Engineer: The target is a transthyretin/hydroxyisourate hydrolase domain-containing protein from Streptosporangiaceae: MGIAIQALDGVYGRPAAGVRTRVERMKADRWGDGLQGETDRNGGVLTWRAVEFDAGLYRIVLETDSYFAGLGHYAAYPEVTVVFRIQRPSDTYSLQITLSPYSHSASFSSVE

The starting binder is an antibody Fv: VH: QVQLQESGPGLVAPSQSLSITCTVSGFSLTRYVVNWVRQPPGKGLEWLGMILGDGRAYYNSALKSRLSISKDNSKSQVFLKMNSLHTDDTARYYCARMDYPQLDYWGQGTTVTVSS VL: DIVLTQSPASLSASVGETVTITCRASGNEVYFLAWYQQKQGKSPQLLVYYYDDLADGVPSRFSGSGSGTQYSLKINSLQPDDFGSYYCQHFYGFSWTFGGGTKLEIK

Where does it sit?

Analyst: Against the target's helix from Asp65 to Leu71 and the loop after it, reaching across to target Tyr12, Arg14, Ala17, Glu38 and Arg41. Numbering is sequential along each chain. All structures and binding effects here are computed rather than measured.

Engineer: Describe the change in predicted affinity from heavy-chain arginine 56 to lysine, with light-chain tyrosine 50 to valine and phenylalanine 94 to threonine.

Analyst: Predicted affinity falls sharply, so the starting design remains our reference, the best so far. Light-chain Tyr50 originally rests against target Arg14, and Phe94 covers target Ser66, Ala69 and Gly70. Losing both rings may cost packing, but the mutant cannot be placed reliably, so its contacts are unknown.

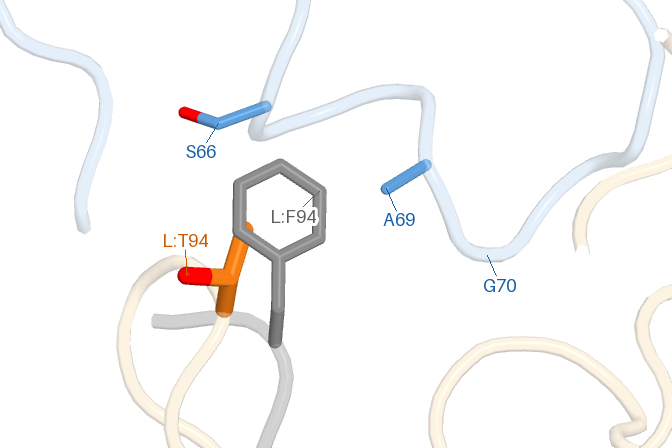
Light-chain phenylalanine 94 to threonine, with the old side chain gray, the new one orange, and target Ser66, Ala69 and Gly70 blue. These views use one predicted model apiece and draw its polar contacts as dashes; some don't hold up in repeat predictions, and the text doesn't count them.

Engineer: Following light-chain tyrosine 92 to arginine, how does binding compare with the reference?

Analyst: The mutant is predicted to bind better and becomes the reference. This CDR-L3 position trades packing and a hydrogen bond with target Glu38 for a salt bridge. Pairing the charges apparently outweighs a lost backbone hydrogen bond from heavy-chain Tyr100 to target Tyr12.

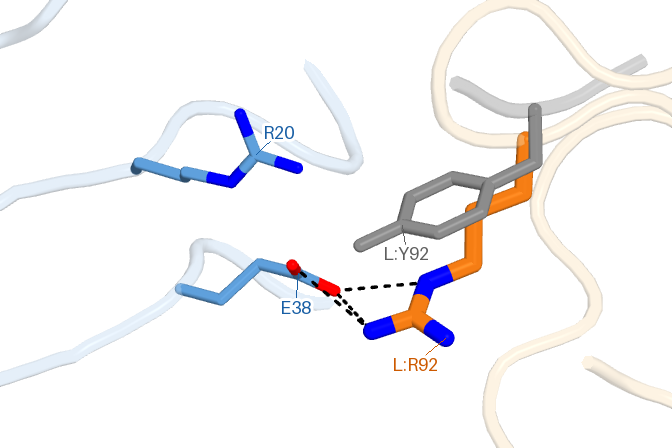
Light-chain tyrosine 92 to arginine, beside target Arg20 and Glu38.

Engineer: What happens to affinity when heavy-chain methionine 98 to glutamine is introduced?

Analyst: Modelled affinity rises, and the substitution is kept. Methionine in CDR-H3 lies against target Leu71, whereas glutamine hydrogen-bonds to the backbone of target Gly70. An amide probably suits the exposed backbone at the helix end.

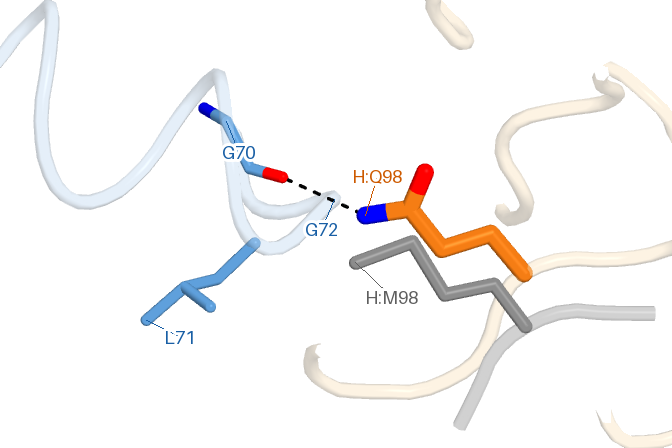
Heavy-chain methionine 98 to glutamine, with target Gly70, Leu71 and Gly72.

Engineer: Tell me what light-chain tyrosine 50 to leucine, glycine 93 to phenylalanine and phenylalanine 94 to tyrosine do to affinity.

Analyst: They lower it in the prediction, so the reference stands. Light-chain Leu50 still meets target Arg14, Phe93 gains packing against target Arg20 and Glu38, and Tyr94 keeps its helix contacts while adding a hydrogen bond to target Ser66's backbone. These contacts don't explain the decline.

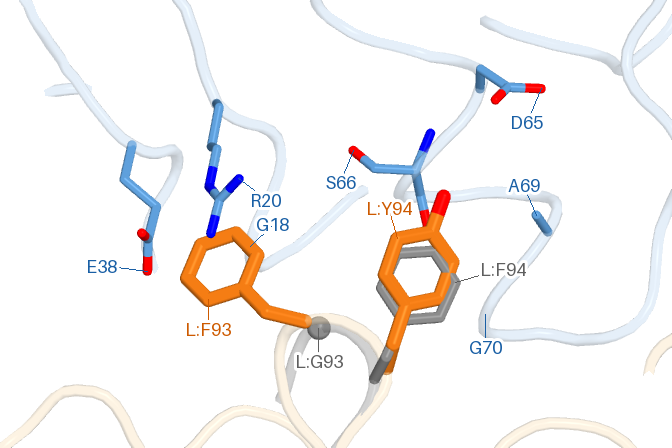
Light-chain phenylalanine 94 to tyrosine and glycine 93 to phenylalanine, near target Arg20, Glu38 and Ser66.

Engineer: Describe the predicted effect of heavy-chain valine 33 to alanine, with light-chain phenylalanine 32 to tyrosine and phenylalanine 91 to leucine.

Analyst: Predicted affinity rises, and all three carry forward. Light-chain Tyr32 in CDR-L1 keeps target Leu71, adds packing with Tyr12 and Ala17, and hydrogen-bonds to target Tyr67 and the Ala17 backbone. Heavy-chain Ala33 in CDR-H1 settles against target Gly72, which valine only grazes, while heavy-chain Leu52 gains target Gly72 and His73. Light-chain Leu91 largely lets go of target Gly70 and Leu71. This mutant alone cannot apportion the credit.

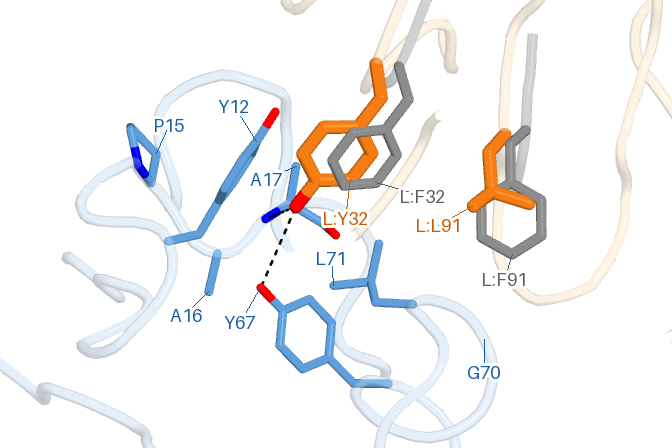
Light-chain phenylalanine 32 to tyrosine and phenylalanine 91 to leucine, among target Tyr12, Ala17, Tyr67 and Leu71.

Engineer: After light-chain phenylalanine 94 to tryptophan, how does binding compare?

Analyst: It is expected to be worse, so phenylalanine stays. The larger CDR-L3 ring meets target Ser66 in place of Ala69 and Gly70, and heavy-chain Leu52 loses target His73. Tryptophan may be too bulky to lie against that part of the helix.

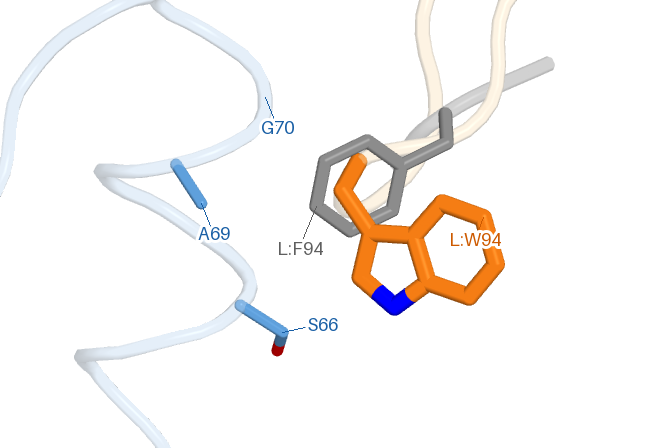
Light-chain phenylalanine 94 to tryptophan, with target Ser66, Ala69 and Gly70.

Engineer: What happens to affinity with heavy-chain aspartate 54 to asparagine?

Analyst: Computed affinity holds steady, and the reference is unchanged. Either CDR-H2 side chain rests against target Tyr74, suggesting that this contact doesn't need the charge.

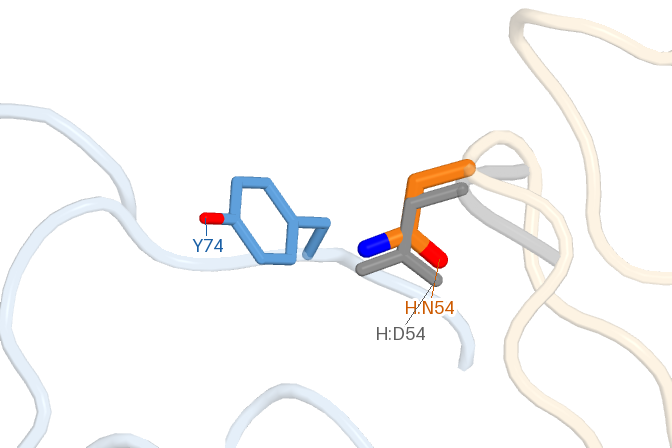
Heavy-chain aspartate 54 to asparagine, beside target Tyr74.

Engineer: Tell me what heavy-chain glutamine 98 to leucine does to affinity.

Analyst: It lowers predicted affinity greatly, so glutamine stays. In the current reference, glutamine hydrogen-bonds to the backbones of target Gly70 and Leu71 and packs against Leu71 and Gly72. Leucine keeps only the Leu71 packing. Since methionine also trails glutamine, the polar amide is the likely advantage.

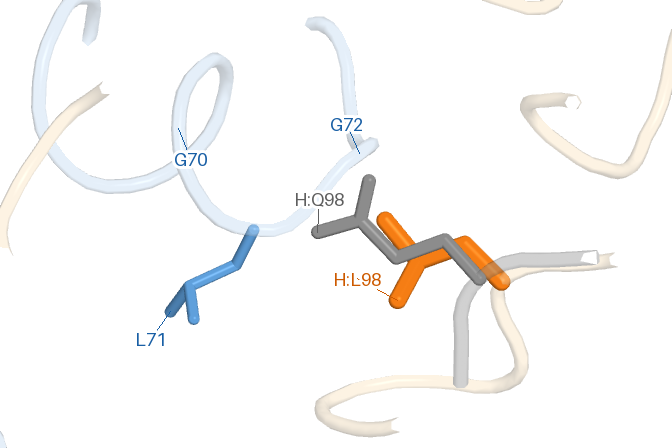
Heavy-chain glutamine 98 to leucine, with target Gly70, Leu71 and Gly72.

Engineer: Describe the change from heavy-chain aspartate 54 to asparagine, with light-chain valine 30 to isoleucine and tyrosine 51 to phenylalanine.

Analyst: Predicted affinity is about the same, and none is adopted. Heavy-chain Asn54 retains target Tyr74. Light-chain Ile30, like valine, only brushes target Arg41, and light-chain Phe51 preserves the ring contact with that arginine.

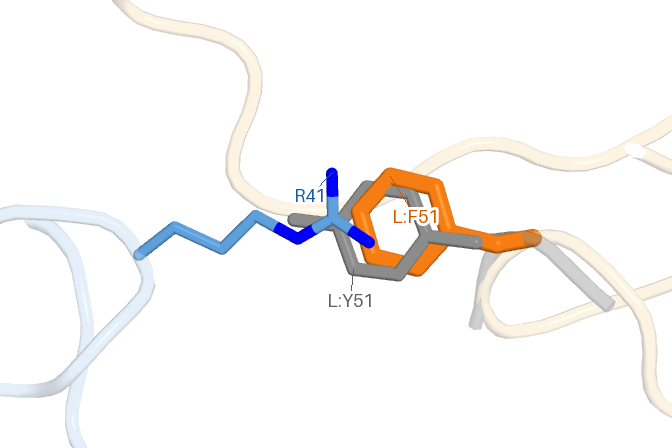
Light-chain tyrosine 51 to phenylalanine, beside target Arg41.

Engineer: Following light-chain tyrosine 51 to phenylalanine alone, how does the mutant compare?

Analyst: It is predicted to bind comparably, so the reference stands. Both CDR-L2 rings lie against target Arg41, making the hydroxyl look dispensable. Light-chain Tyr32 loses its packing and hydrogen bond with target Ala17, at no evident cost.

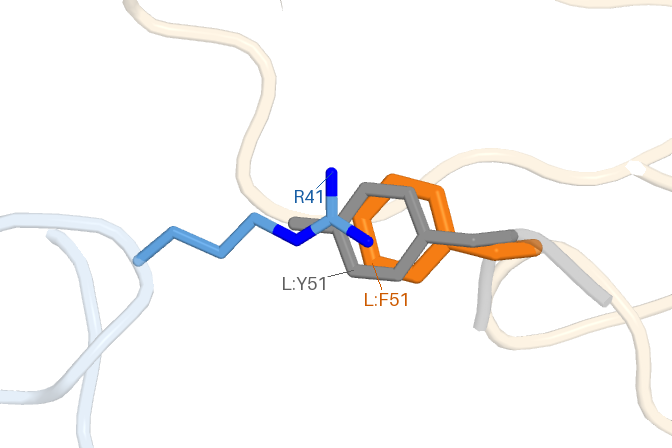
Light-chain tyrosine 51 to phenylalanine, with target Arg41.

Engineer: What happens when light-chain tyrosine 31 to aspartate is introduced?

Analyst: Modelled affinity falls, and tyrosine is retained. This CDR-L1 ring spans target Ala17, Gly18, Glu38 and Asp40 and hydrogen-bonds to Glu38. Aspartate keeps only the Ala17 contact and brings a negative charge near Glu38, so repulsion probably compounds the lost packing.

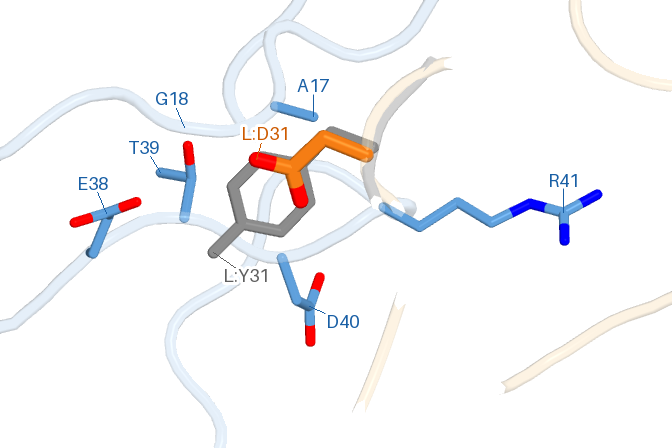
Light-chain tyrosine 31 to aspartate, near target Ala17, Gly18, Glu38 and Asp40.

Engineer: Tell me what heavy-chain tyrosine 58 to serine does to affinity.

Analyst: It lowers computed affinity and is set aside. Tyrosine in CDR-H2 leans on target Ala69, while serine makes no lasting contact, presumably because it is too short. Heavy-chain Gln98 also loses its packing with target Gly72.

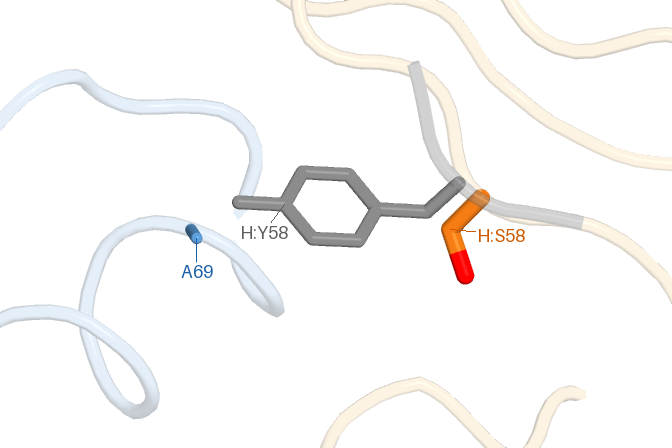
Heavy-chain tyrosine 58 to serine, beside target Ala69.

Engineer: Describe the change from heavy-chain proline 101 to valine, with light-chain tyrosine 32 to alanine and arginine 92 to lysine.

Analyst: Predicted affinity falls steeply, and the reference stays. Heavy-chain Pro101 in CDR-H3 sits against target Tyr12 and Leu71, whereas valine merely skims Leu71. Light-chain Ala32 loses all of tyrosine's packing and hydrogen bonds. Light-chain Lys92 keeps the salt bridge to target Glu38, so the other two substitutions look likelier causes, though none is isolated.

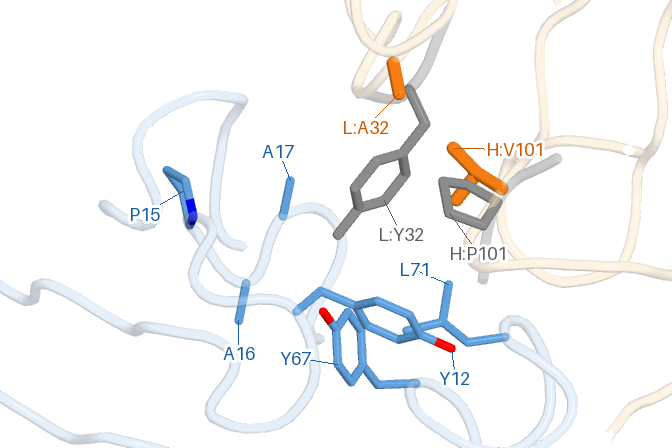
Light-chain tyrosine 32 to alanine and heavy-chain proline 101 to valine, among target Tyr12, Ala17, Tyr67 and Leu71.

Engineer: Following heavy-chain alanine 33 to valine, how does binding compare?

Analyst: It is predicted to be far worse, so alanine stays. Valine still touches target Gly72, but heavy-chain Leu52 loses target Gly72 and His73, and heavy-chain Asp54 loses target Tyr74. This reversal isolates one of the earlier three substitutions, and suggests that a small residue lets CDR-H2 approach the target loop.

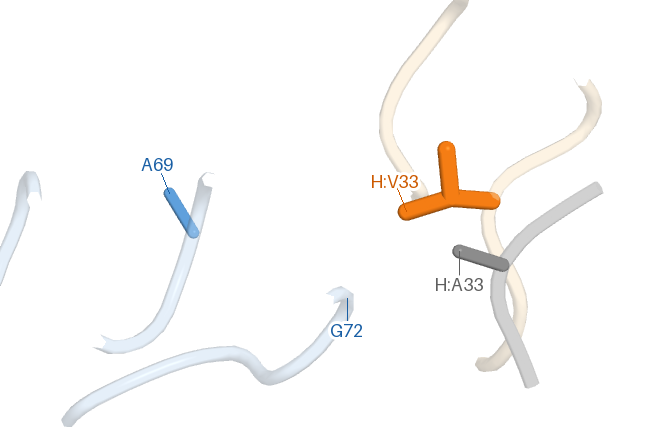
Heavy-chain alanine 33 to valine, with target Ala69 and Gly72.

Engineer: What happens with heavy-chain arginine 56 to valine and tyrosine 58 to arginine, plus light-chain arginine 92 to leucine?

Analyst: Computed affinity drops a long way, and none is kept. Salt bridges disappear between heavy-chain Arg56 and target Asp65 and between light-chain Arg92 and target Glu38, as does heavy-chain Tyr58's packing with target Ala69. No replacement makes a stable contact, and each one's share of the loss is unresolved.

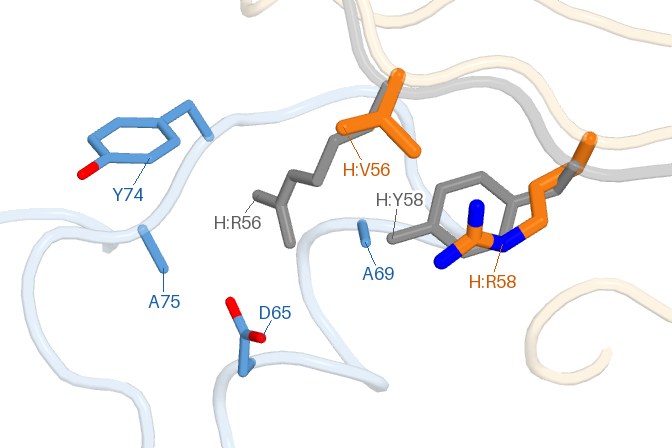
Heavy-chain arginine 56 to valine and tyrosine 58 to arginine, near target Asp65 and Ala69.

Engineer: Tell me what light-chain tyrosine 32 to glutamine does to affinity.

Analyst: It lowers predicted affinity, so tyrosine remains. Glutamine reaches target Leu71 but loses the contacts with target Tyr12, Ala17 and Tyr67. A flexible amide apparently cannot replace a ring that both fills the space and positions a hydroxyl.

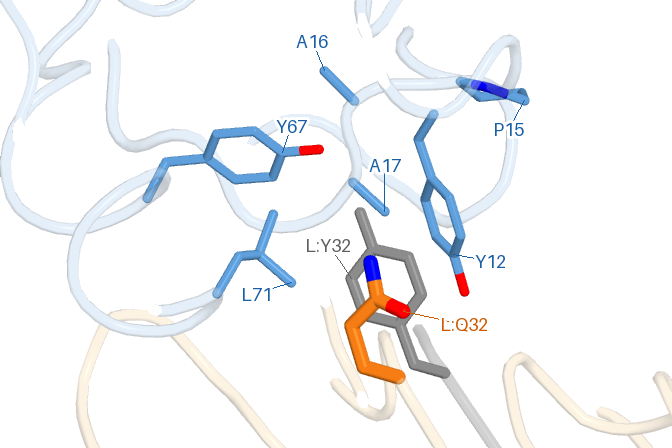
Light-chain tyrosine 32 to glutamine, among target Tyr12, Ala17, Tyr67 and Leu71.

Engineer: Which design is best overall?

Analyst: The one carrying heavy-chain Ala33 and Gln98 with light-chain Tyr32, Leu91 and Arg92. It is predicted to bind far better than the start, with a confidently modelled interface: VH: QVQLQESGPGLVAPSQSLSITCTVSGFSLTRYAVNWVRQPPGKGLEWLGMILGDGRAYYNSALKSRLSISKDNSKSQVFLKMNSLHTDDTARYYCARQDYPQLDYWGQGTTVTVSS VL: DIVLTQSPASLSASVGETVTITCRASGNEVYYLAWYQQKQGKSPQLLVYYYDDLADGVPSRFSGSGSGTQYSLKINSLQPDDFGSYYCQHLRGFSWTFGGGTKLEIK

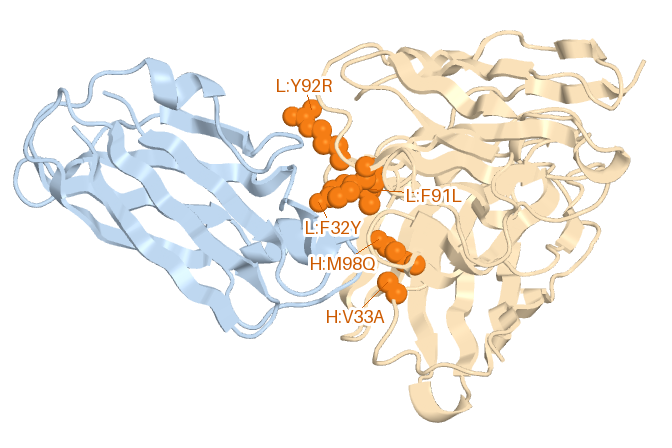
The final complex, with the target pale blue, the binder pale orange and side chains that differ from the start as orange spheres.

Engineer: What does this target want from a binder?

Analyst: The predictions favor a close fit where the target helix ends: an amide at heavy-chain 98 to hydrogen-bond with the backbone, and a small side chain at heavy-chain 33 beside target Gly72. They favor aromatic packing around that, with tyrosines at light-chain 31 and 32 and heavy-chain 58, and phenylalanine at light-chain 94. Arginine at light-chain 92 suits target Glu38. Heavy-chain Arg56 and Pro101 and light-chain Tyr50 also look worth keeping, though that evidence comes only from combined substitutions.

Heavy-chain 54 and light-chain 51 tolerate conservative changes. The predictions argue against hydrophobic replacements at heavy-chain 98, extra bulk at heavy-chain 33 or light-chain 94, a negative charge beside target Glu38, and trading the contacting rings for smaller side chains.